The target was a YD repeat-containing protein from unclassified Prevotella.

Target sequence: MRKVVFSILLLMSLSANAQQRQISYVETSSSGSWYHVYDTNGKKITTLAQQSVGELIGWSAEIIVTKSGSWYKILDPQGKTLKTMSEQTLGTVISVSGNTFTSRSGNWISIYDKTGRKISSRPAN

Starting binder sequence: LEKFIKKQLKKQIKQLRNLIKLYYRVKKSPKKPGPVRAAERRIKRNIKITIIKIILLIIYLAD

The predicted pose of the binder on its target:
Amino acid sequence: MRKVVFSILLLMSLSANAQQRQISYVETSSSGSWYHVYDTNGKKITTLAQQSVGELIGWSAEIIVTKSGSWYKILDPQGKTLKTMSEQTLGTVISVSGNTFTSRSGNWISIYDKTGRKISSRPAN
Amino acid sequence: LEKFIKKQLKKQIKQLRNLIKLYYRVKKSPKKPGPVRAAERRIKRNIKITIIKIILLIIYLAD
Repeated sequence: MRKVVFSILLLMSLSANAQQRQISYVETSSSGSWYHVYDTNGKKITTLAQQSVGELIGWSAEIIVTKSGSWYKILDPQGKTLKTMSEQTLGTVISVSGNTFTSRSGNWISIYDKTGRKISSRPAN
Repeated sequence: LEKFIKKQLKKQIKQLRNLIKLYYRVKKSPKKPGPVRAAERRIKRNIKITIIKIILLIIYLAD
């Protein structure tokens, strides 16, 4: 690869590193008291207290879902609450993907966006 | 431009160290549901990409 093309490709790839931070991994501390949120560059974004946010249900590159009592919280990668929703409304959150999460309530499987708006629903059977 | 490239090399080396540390944290996880296994694969891929970027930066500076 010629040096000019190589330099342009290298600069373009390095510039892409300025993108919005995404979650690569959420680590639960050994005591269970803390969630350490890491970005795709391996750097810590934040640490969340289990006492503050509740039990970790799941996460994606874009959101974190927790549950405290009968209440689910949808968090951004920095731990800011985007939406709080009752277990009575959602049922059981079964997966988290992209900017959405999926829940099952009775015979219905529903997909919600990170603001808590139902995007779709279908019968479980 | 050379100053920018040297700064980026330092940044990529720090990022590589951070990714390697995270990779071993993920490998040591006692539970490995699908999202954790996917994270392990992605982190490993990002390590490889970062190493390639470091090599390319070094080659450019050795010009």

All structures and binding effects described here were computed, and none has been tested by experiment.

The first candidate combined p.Leu22Ala and p.Val26Ala in the binder's first helix. Leu22 had rested against target Tyr25, Tyr38 and Gly42, and Val26 against the same tyrosine at position 25. In essence, the pair sharply reduced predicted binding. No reliable complex emerged, perhaps because two methyl groups could not cover the aromatic surface that the branched side chains had occupied.

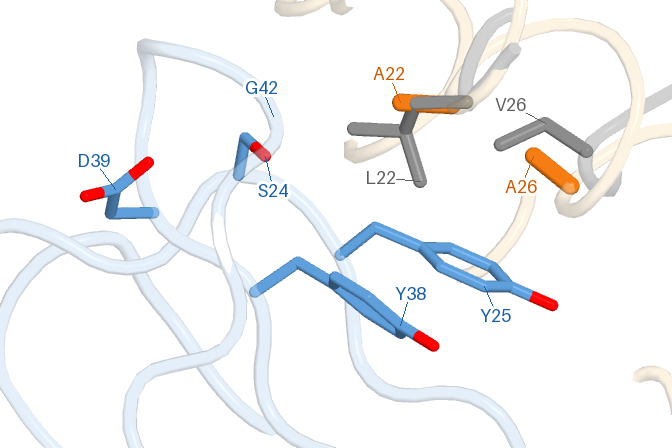
Substitutions p.Leu22Ala and p.Val26Ala near target Tyr25, Tyr38 and Gly42, with old side chains in gray, new ones in orange and target residues in blue. In every panel, a dashed line is a polar contact in that particular model; only those that persist from model to model count as bonds in the text.

The next candidate carried p.Arg25Tyr and p.Lys53Trp. Binder Arg25 had formed a salt bridge with target Glu27, while Lys53 grazed target Ser13, Leu14 and Asn17. Here the substitutions lowered predicted binding greatly, leaving the binder's placement uncertain. Tyrosine lacks the charge for a salt bridge, and tryptophan may have crowded the target helix, but these effects could not be separated.

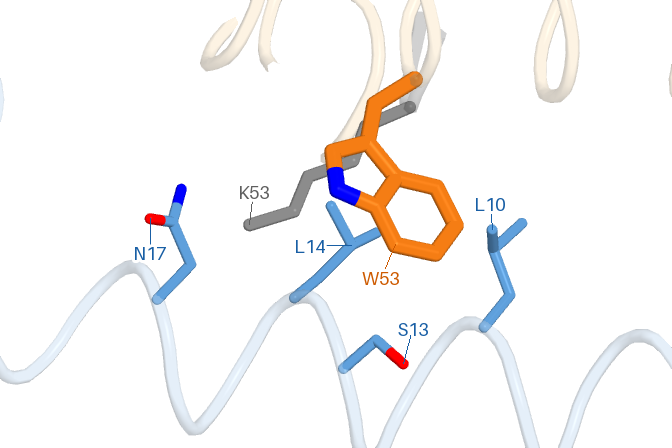
Substitution p.Lys53Trp beside target Leu10, Ser13, Leu14 and Asn17.

In the second helix, p.Val36Ala and p.Ala39Pro replaced a valine lying against target Tyr25 and an alanine skimming target Ser24, Tyr25 and Trp59. With these changes, modelled binding weakened. Ala36 met target Trp59 instead, Pro39 met target Tyr25, and binder Lys53 gained a hydrogen bond to target Asn17. The new contacts did not explain the decline, although proline may have strained the helix.

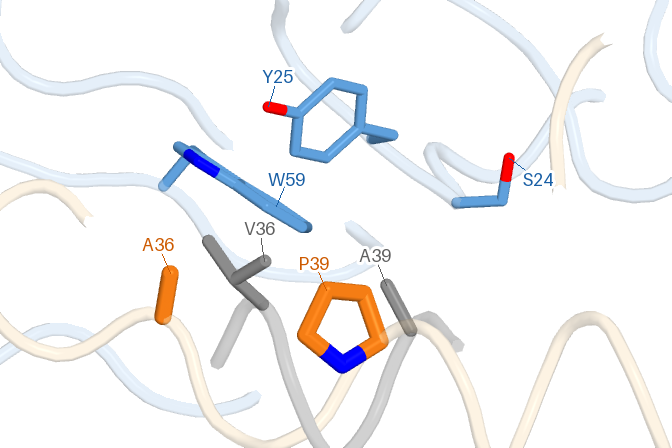
Substitutions p.Ala39Pro and p.Val36Ala near target Ser24, Tyr25 and Trp59.

The pair p.Leu19Phe and p.Leu56Val altered two leucines, the first touching target Asn41 and Gly42 and the second target Phe6. The variant's predicted affinity appeared lower than that of the baseline, the best design so far. Phe19 additionally reached target Thr40, and binder Ala39 met target Tyr25, but Val56 fell short of the target. Binder Gln15 lost target Asn41, and binder Leu22 lost target Tyr25 and Gly42, suggesting that the ring displaced its neighbours.

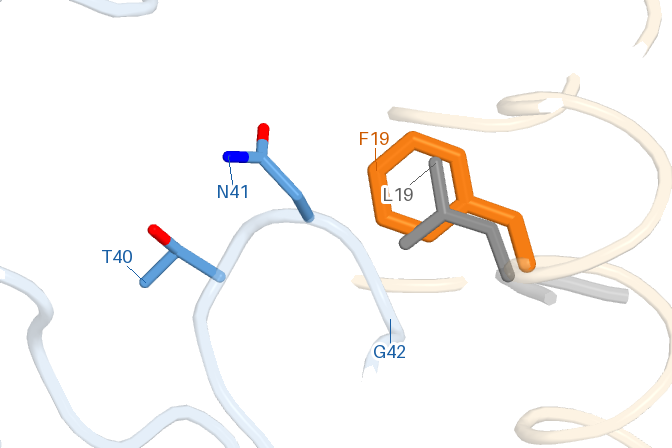
Substitution p.Leu19Phe beside target Thr40, Asn41 and Gly42.

Substitutions p.Leu22Tyr and p.Val26Met enlarged the two binder residues that shared target Tyr25. Against the target, they made for a far worse predicted binder. No dependable docking was found. Since shrinking both had also been unfavourable, this patch seemed to require a close fit.

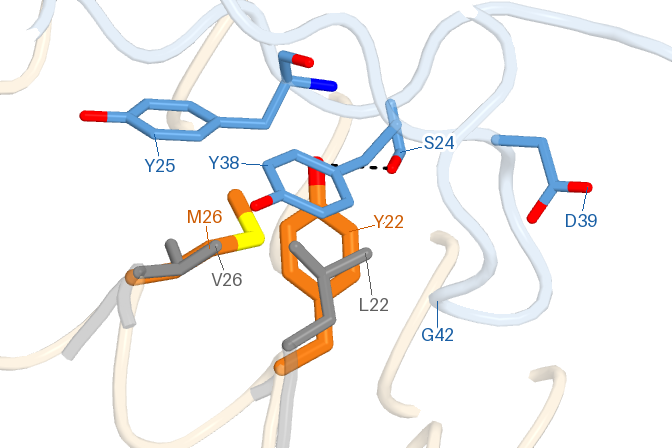
Substitutions p.Leu22Tyr and p.Val26Met near target Tyr25, Tyr38 and Gly42.

Histidines were introduced by p.Gln15His and p.Leu19His, where both original residues touched target Asn41 and the leucine also covered target Gly42. These likely made the binder much looser than the baseline, according to the prediction. The complex was poorly defined, possibly because rigid, polar rings fitted badly against this loop.

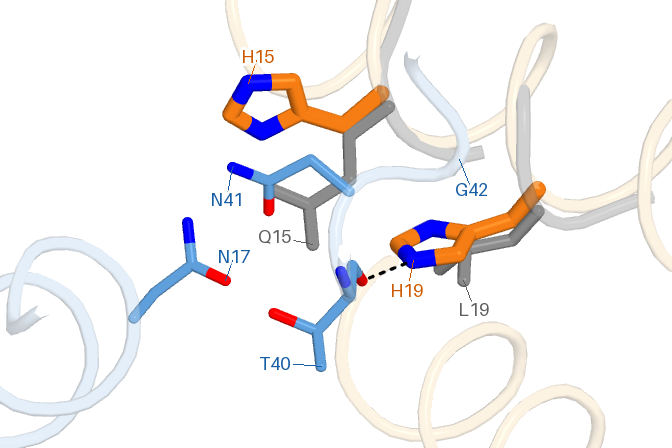
Substitutions p.Leu19His and p.Gln15His near target Thr40, Asn41 and Gly42.

Another candidate joined p.Gln8Trp, at a contact with target Leu14, to p.Leu22Tyr, at the contact with target Tyr25, Tyr38 and Gly42. Their basic effect was a steep reduction in computed binding, with no credible arrangement of the chains. The recurrence of binder Tyr22 hinted that its ring was too bulky, though it was never tested alone.

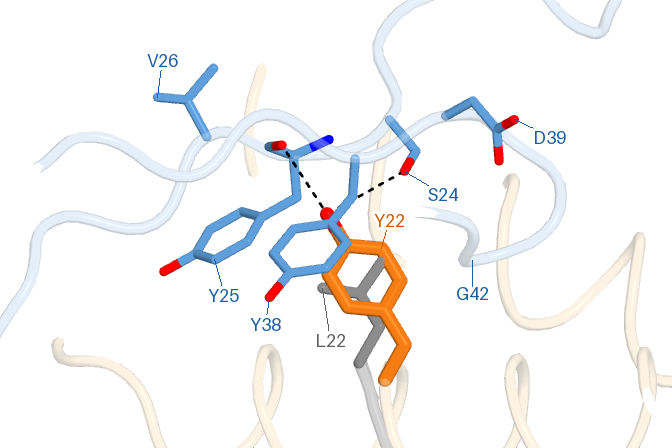
Substitution p.Leu22Tyr beside target Tyr25, Tyr38 and Gly42.

Next, p.Val36Ala shortened the valine on target Tyr25, and p.Leu57Arg replaced the leucine on target Leu10. Here predicted binding fell severely, and the binder could not be placed with confidence. Binder Ala36 had earlier permitted a defined complex, so the likelier cause was the charge introduced against a hydrophobic face of the target helix.

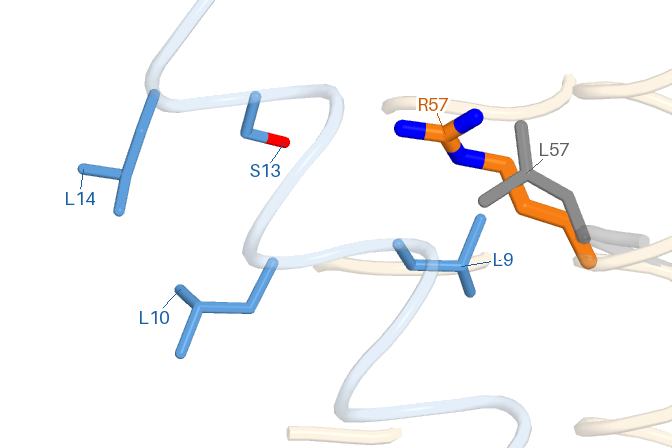
Substitution p.Leu57Arg near target Leu9, Leu10, Ser13 and Leu14.

The following candidate paired p.Leu1Ile, at a terminus without lasting target contact, with p.Val26Ile, facing target Tyr25. With both, modelled binding held about steady, and the baseline was retained. Ile1 remained free, while Ile26 kept the tyrosine contact and binder Ala39 joined it. Isoleucine presumably preserved enough of valine's branched, nonpolar shape.

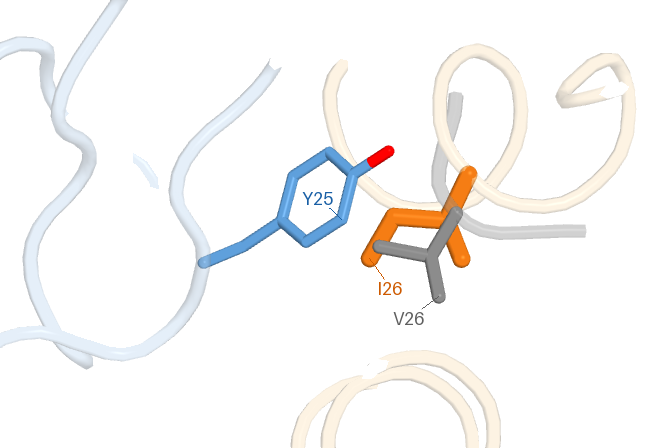
Substitution p.Val26Ile beside target Tyr25.

Substitutions p.Ser29Asn and p.Pro35Leu changed a loop serine that brushed target Tyr25 and a helical proline that brushed target Trp59. The variant's predicted affinity was seemingly higher than the baseline's, and both were carried forward. Asn29 formed a hydrogen bond with target Tyr25, and Leu35 lay across target Gly58 and Trp59. The longer reach of the amide and the added hydrophobic cover could each have contributed.

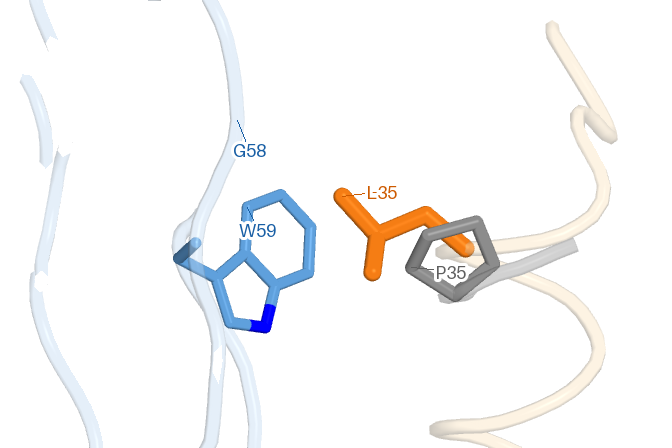
Substitution p.Pro35Leu beside target Gly58 and Trp59.

On this new baseline, p.Leu1Met replaced a residue now glancing off target Ser7, and p.Gln15Ile replaced the glutamine against target Asn41. The pair made for a better predicted binder against the target and was adopted. Met1 had no persistent contact, Ile15 stayed against target Asn41, and binder Lys53 gained a hydrogen bond to target Asn17. Isoleucine may have offered the loop a firmer surface, but its share of the gain was not isolated.

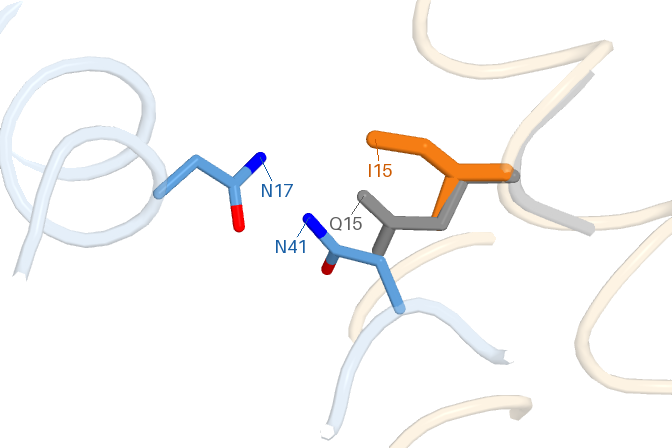
Substitution p.Gln15Ile near target Asn17 and Asn41.

Then p.Ile15Leu altered that contact with target Asn41, while p.Arg25Tyr replaced the partner of target Glu27. By prediction, they likely made the binder far looser than the baseline, and no trustworthy complex resulted. Both candidates bearing binder Tyr25 had now behaved this way, consistent with an important salt bridge.

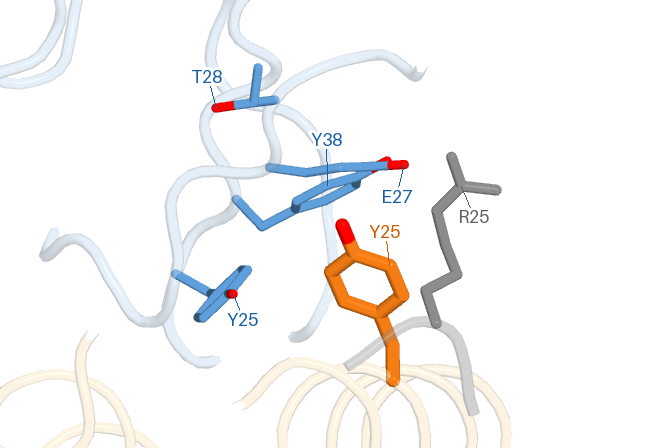
Substitution p.Arg25Tyr near target Tyr25, Glu27 and Tyr38.

Substitutions p.Phe4Ala and p.Gln12Ala trimmed a phenylalanine then resting on target Leu14 and a glutamine lightly touching target Leu14 and Asn17. Essentially, they left predicted binding as it was and were not kept. Neither alanine held a contact, and the binding geometry shifted. Binder Gln8, Lys53 and Leu57 lost their respective partners, target Leu14, Asn17 and Leu10. Binder Lys53 instead met target Met12, and binder Leu56 met target Val5 and Leu9, which may have compensated.

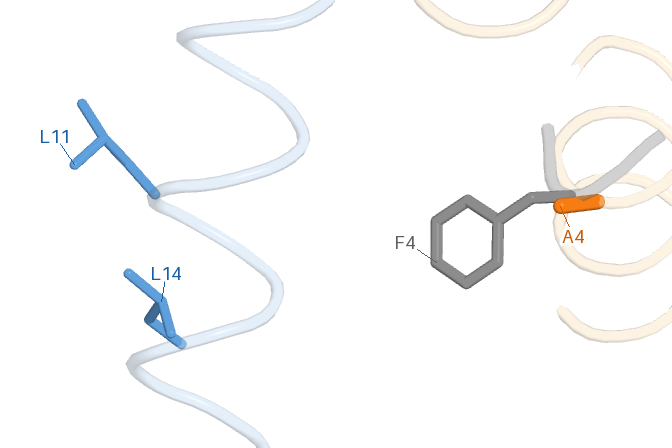
Substitution p.Phe4Ala near target Leu11 and Leu14.

Aromatic residues were introduced by p.Leu35Phe, where leucine covered target Gly58 and Trp59, and p.Asp63Trp, where aspartate touched target Lys3. Here the changes lowered computed binding. Phe35 retained only target Trp59, and Trp63 still touched the lysine. A poorer fit over the glycine, or the loss of a complementary charge, could have been responsible.

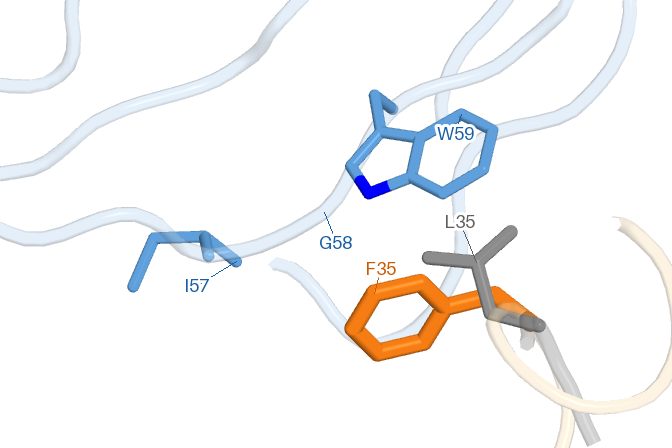
Substitution p.Leu35Phe beside target Ile57, Gly58 and Trp59.

The reversion p.Ile15Gln accompanied p.Leu19Phe, at the binder positions covering target Asn41 and, for the leucine, Gly42. With this pair, predicted binding weakened drastically, and the docking became indeterminate. The result fitted a preference for aliphatic residues here, although the same two residues had allowed a defined complex in an earlier background.

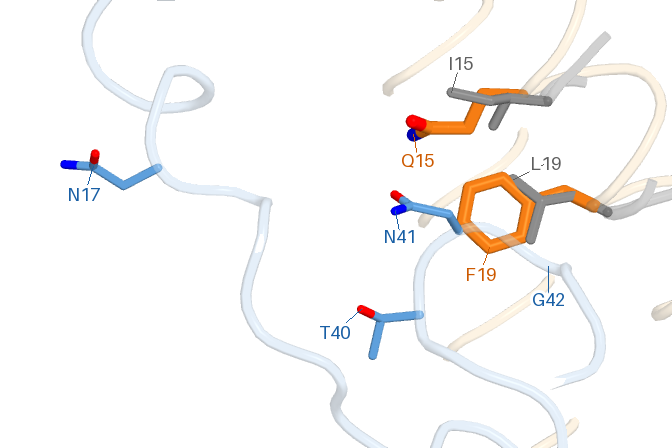
Substitutions p.Leu19Phe and p.Ile15Gln near target Thr40, Asn41 and Gly42.

A further candidate combined p.Phe4Tyr, at the contact with target Leu14, and p.Arg42Leu, where arginine only skirted target Ser24. Its modelled affinity appeared higher than the baseline's, and both substitutions were carried forward. Tyr4 made only faint contact with target Leu11 and Leu14, whereas Leu42 settled against target Ser24. The compact leucine may have fitted the strand better than a long, charged chain, though neither substitution was tested alone.

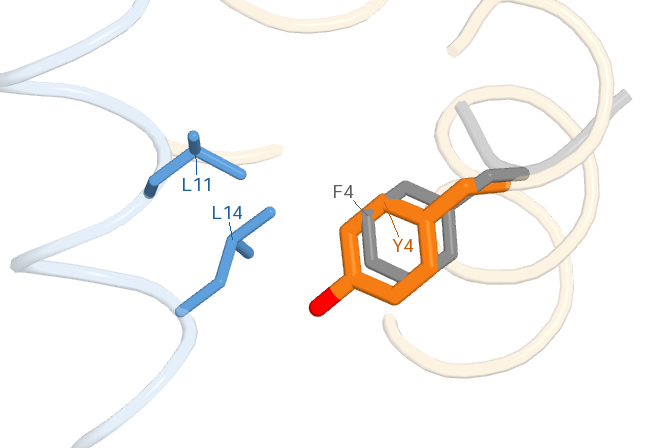
Substitution p.Phe4Tyr near target Leu11 and Leu14.

Substitution p.Leu22Val shortened the residue on target Tyr38 and Gly42, while p.Ala62Leu enlarged one with no sustained target contact. Against the target, they made for a roughly unchanged predicted binder, and the baseline stood. Val22 kept both contacts and Leu62 made none, suggesting that a smaller branched side chain sufficed at position 22.

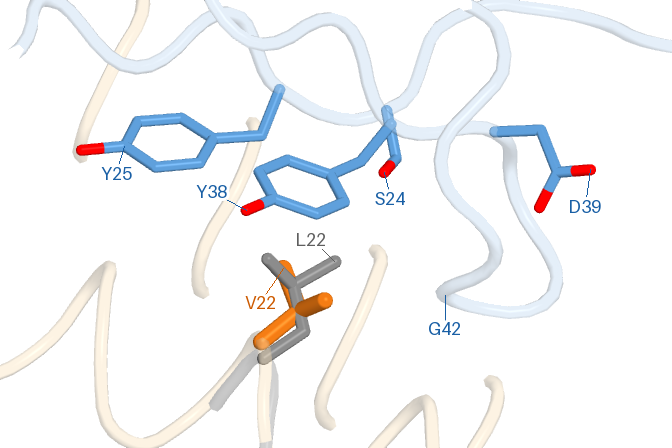
Substitution p.Leu22Val beside target Tyr38 and Gly42.

Leucines were introduced by p.Gln12Leu and p.Ile15Leu, replacing a marginal contact with target Leu14 and Asn17 and a close one with target Asn41. They likely made the binder looser than the baseline in the model. Leu12 did not engage the target, and Leu15 kept target Asn41, but binder Leu19 lost target Gly42. Different branching at position 15 may have disturbed that neighbouring contact.

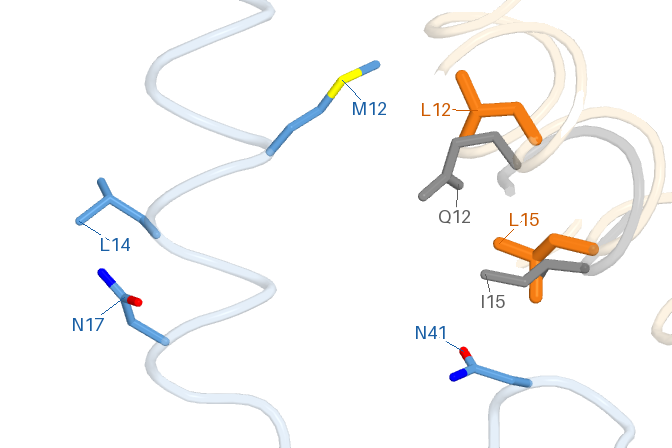
Substitutions p.Ile15Leu and p.Gln12Leu near target Leu14, Asn17 and Asn41.

The best design overall carried p.Leu1Met, p.Phe4Tyr, p.Gln15Ile, p.Ser29Asn, p.Pro35Leu and p.Arg42Leu. It was predicted to bind far better than the starting design, with a confidently modelled interface.

Final binder sequence: MEKYIKKQLKKQIKILRNLIKLYYRVKKNPKKPGLVRAAERLIKRNIKITIIKIILLIIYLAD

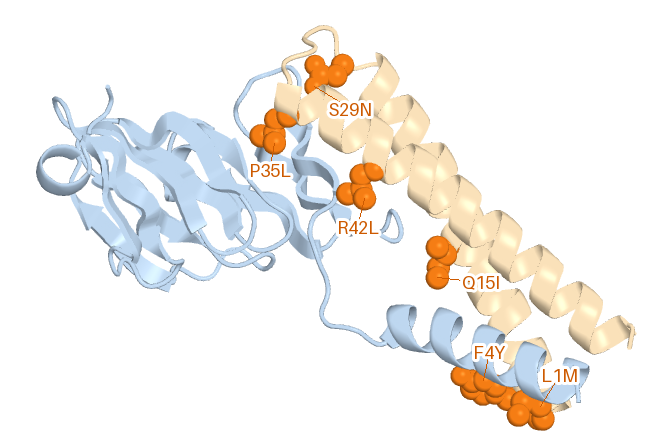
The final complex, with the target in pale blue, the binder in pale orange and side chains differing from the start as orange spheres.

Allowing for the fact that substitutions were always paired, the predictions favoured branched aliphatic residues over the target's strands and loop. These were binder Ile15 and Leu19 at target Asn41 and Gly42, leucine or valine at binder position 22 against target Tyr38, and valine or isoleucine at position 26, with Val36, against target Tyr25. Binder Leu35 covered target Gly58 and Trp59, and binder Leu42 met target Ser24. Along the target helix, binder Leu56, Ile59 and Tyr60 supplied nonpolar cover for Phe6, and binder Leu57 for Leu10.

The favoured polar contacts joined binder Arg25 to target Glu27 and Tyr38, binder Asn29 to target Tyr25, binder Asn46 to the backbone of target Thr40, and binder Lys53 to target Asn17. The predictions disfavoured designs with rings at binder positions 15, 19, 22, 25 or 53, phenylalanine at 35, alanines at both 22 and 26, proline at 39, or arginine at 57.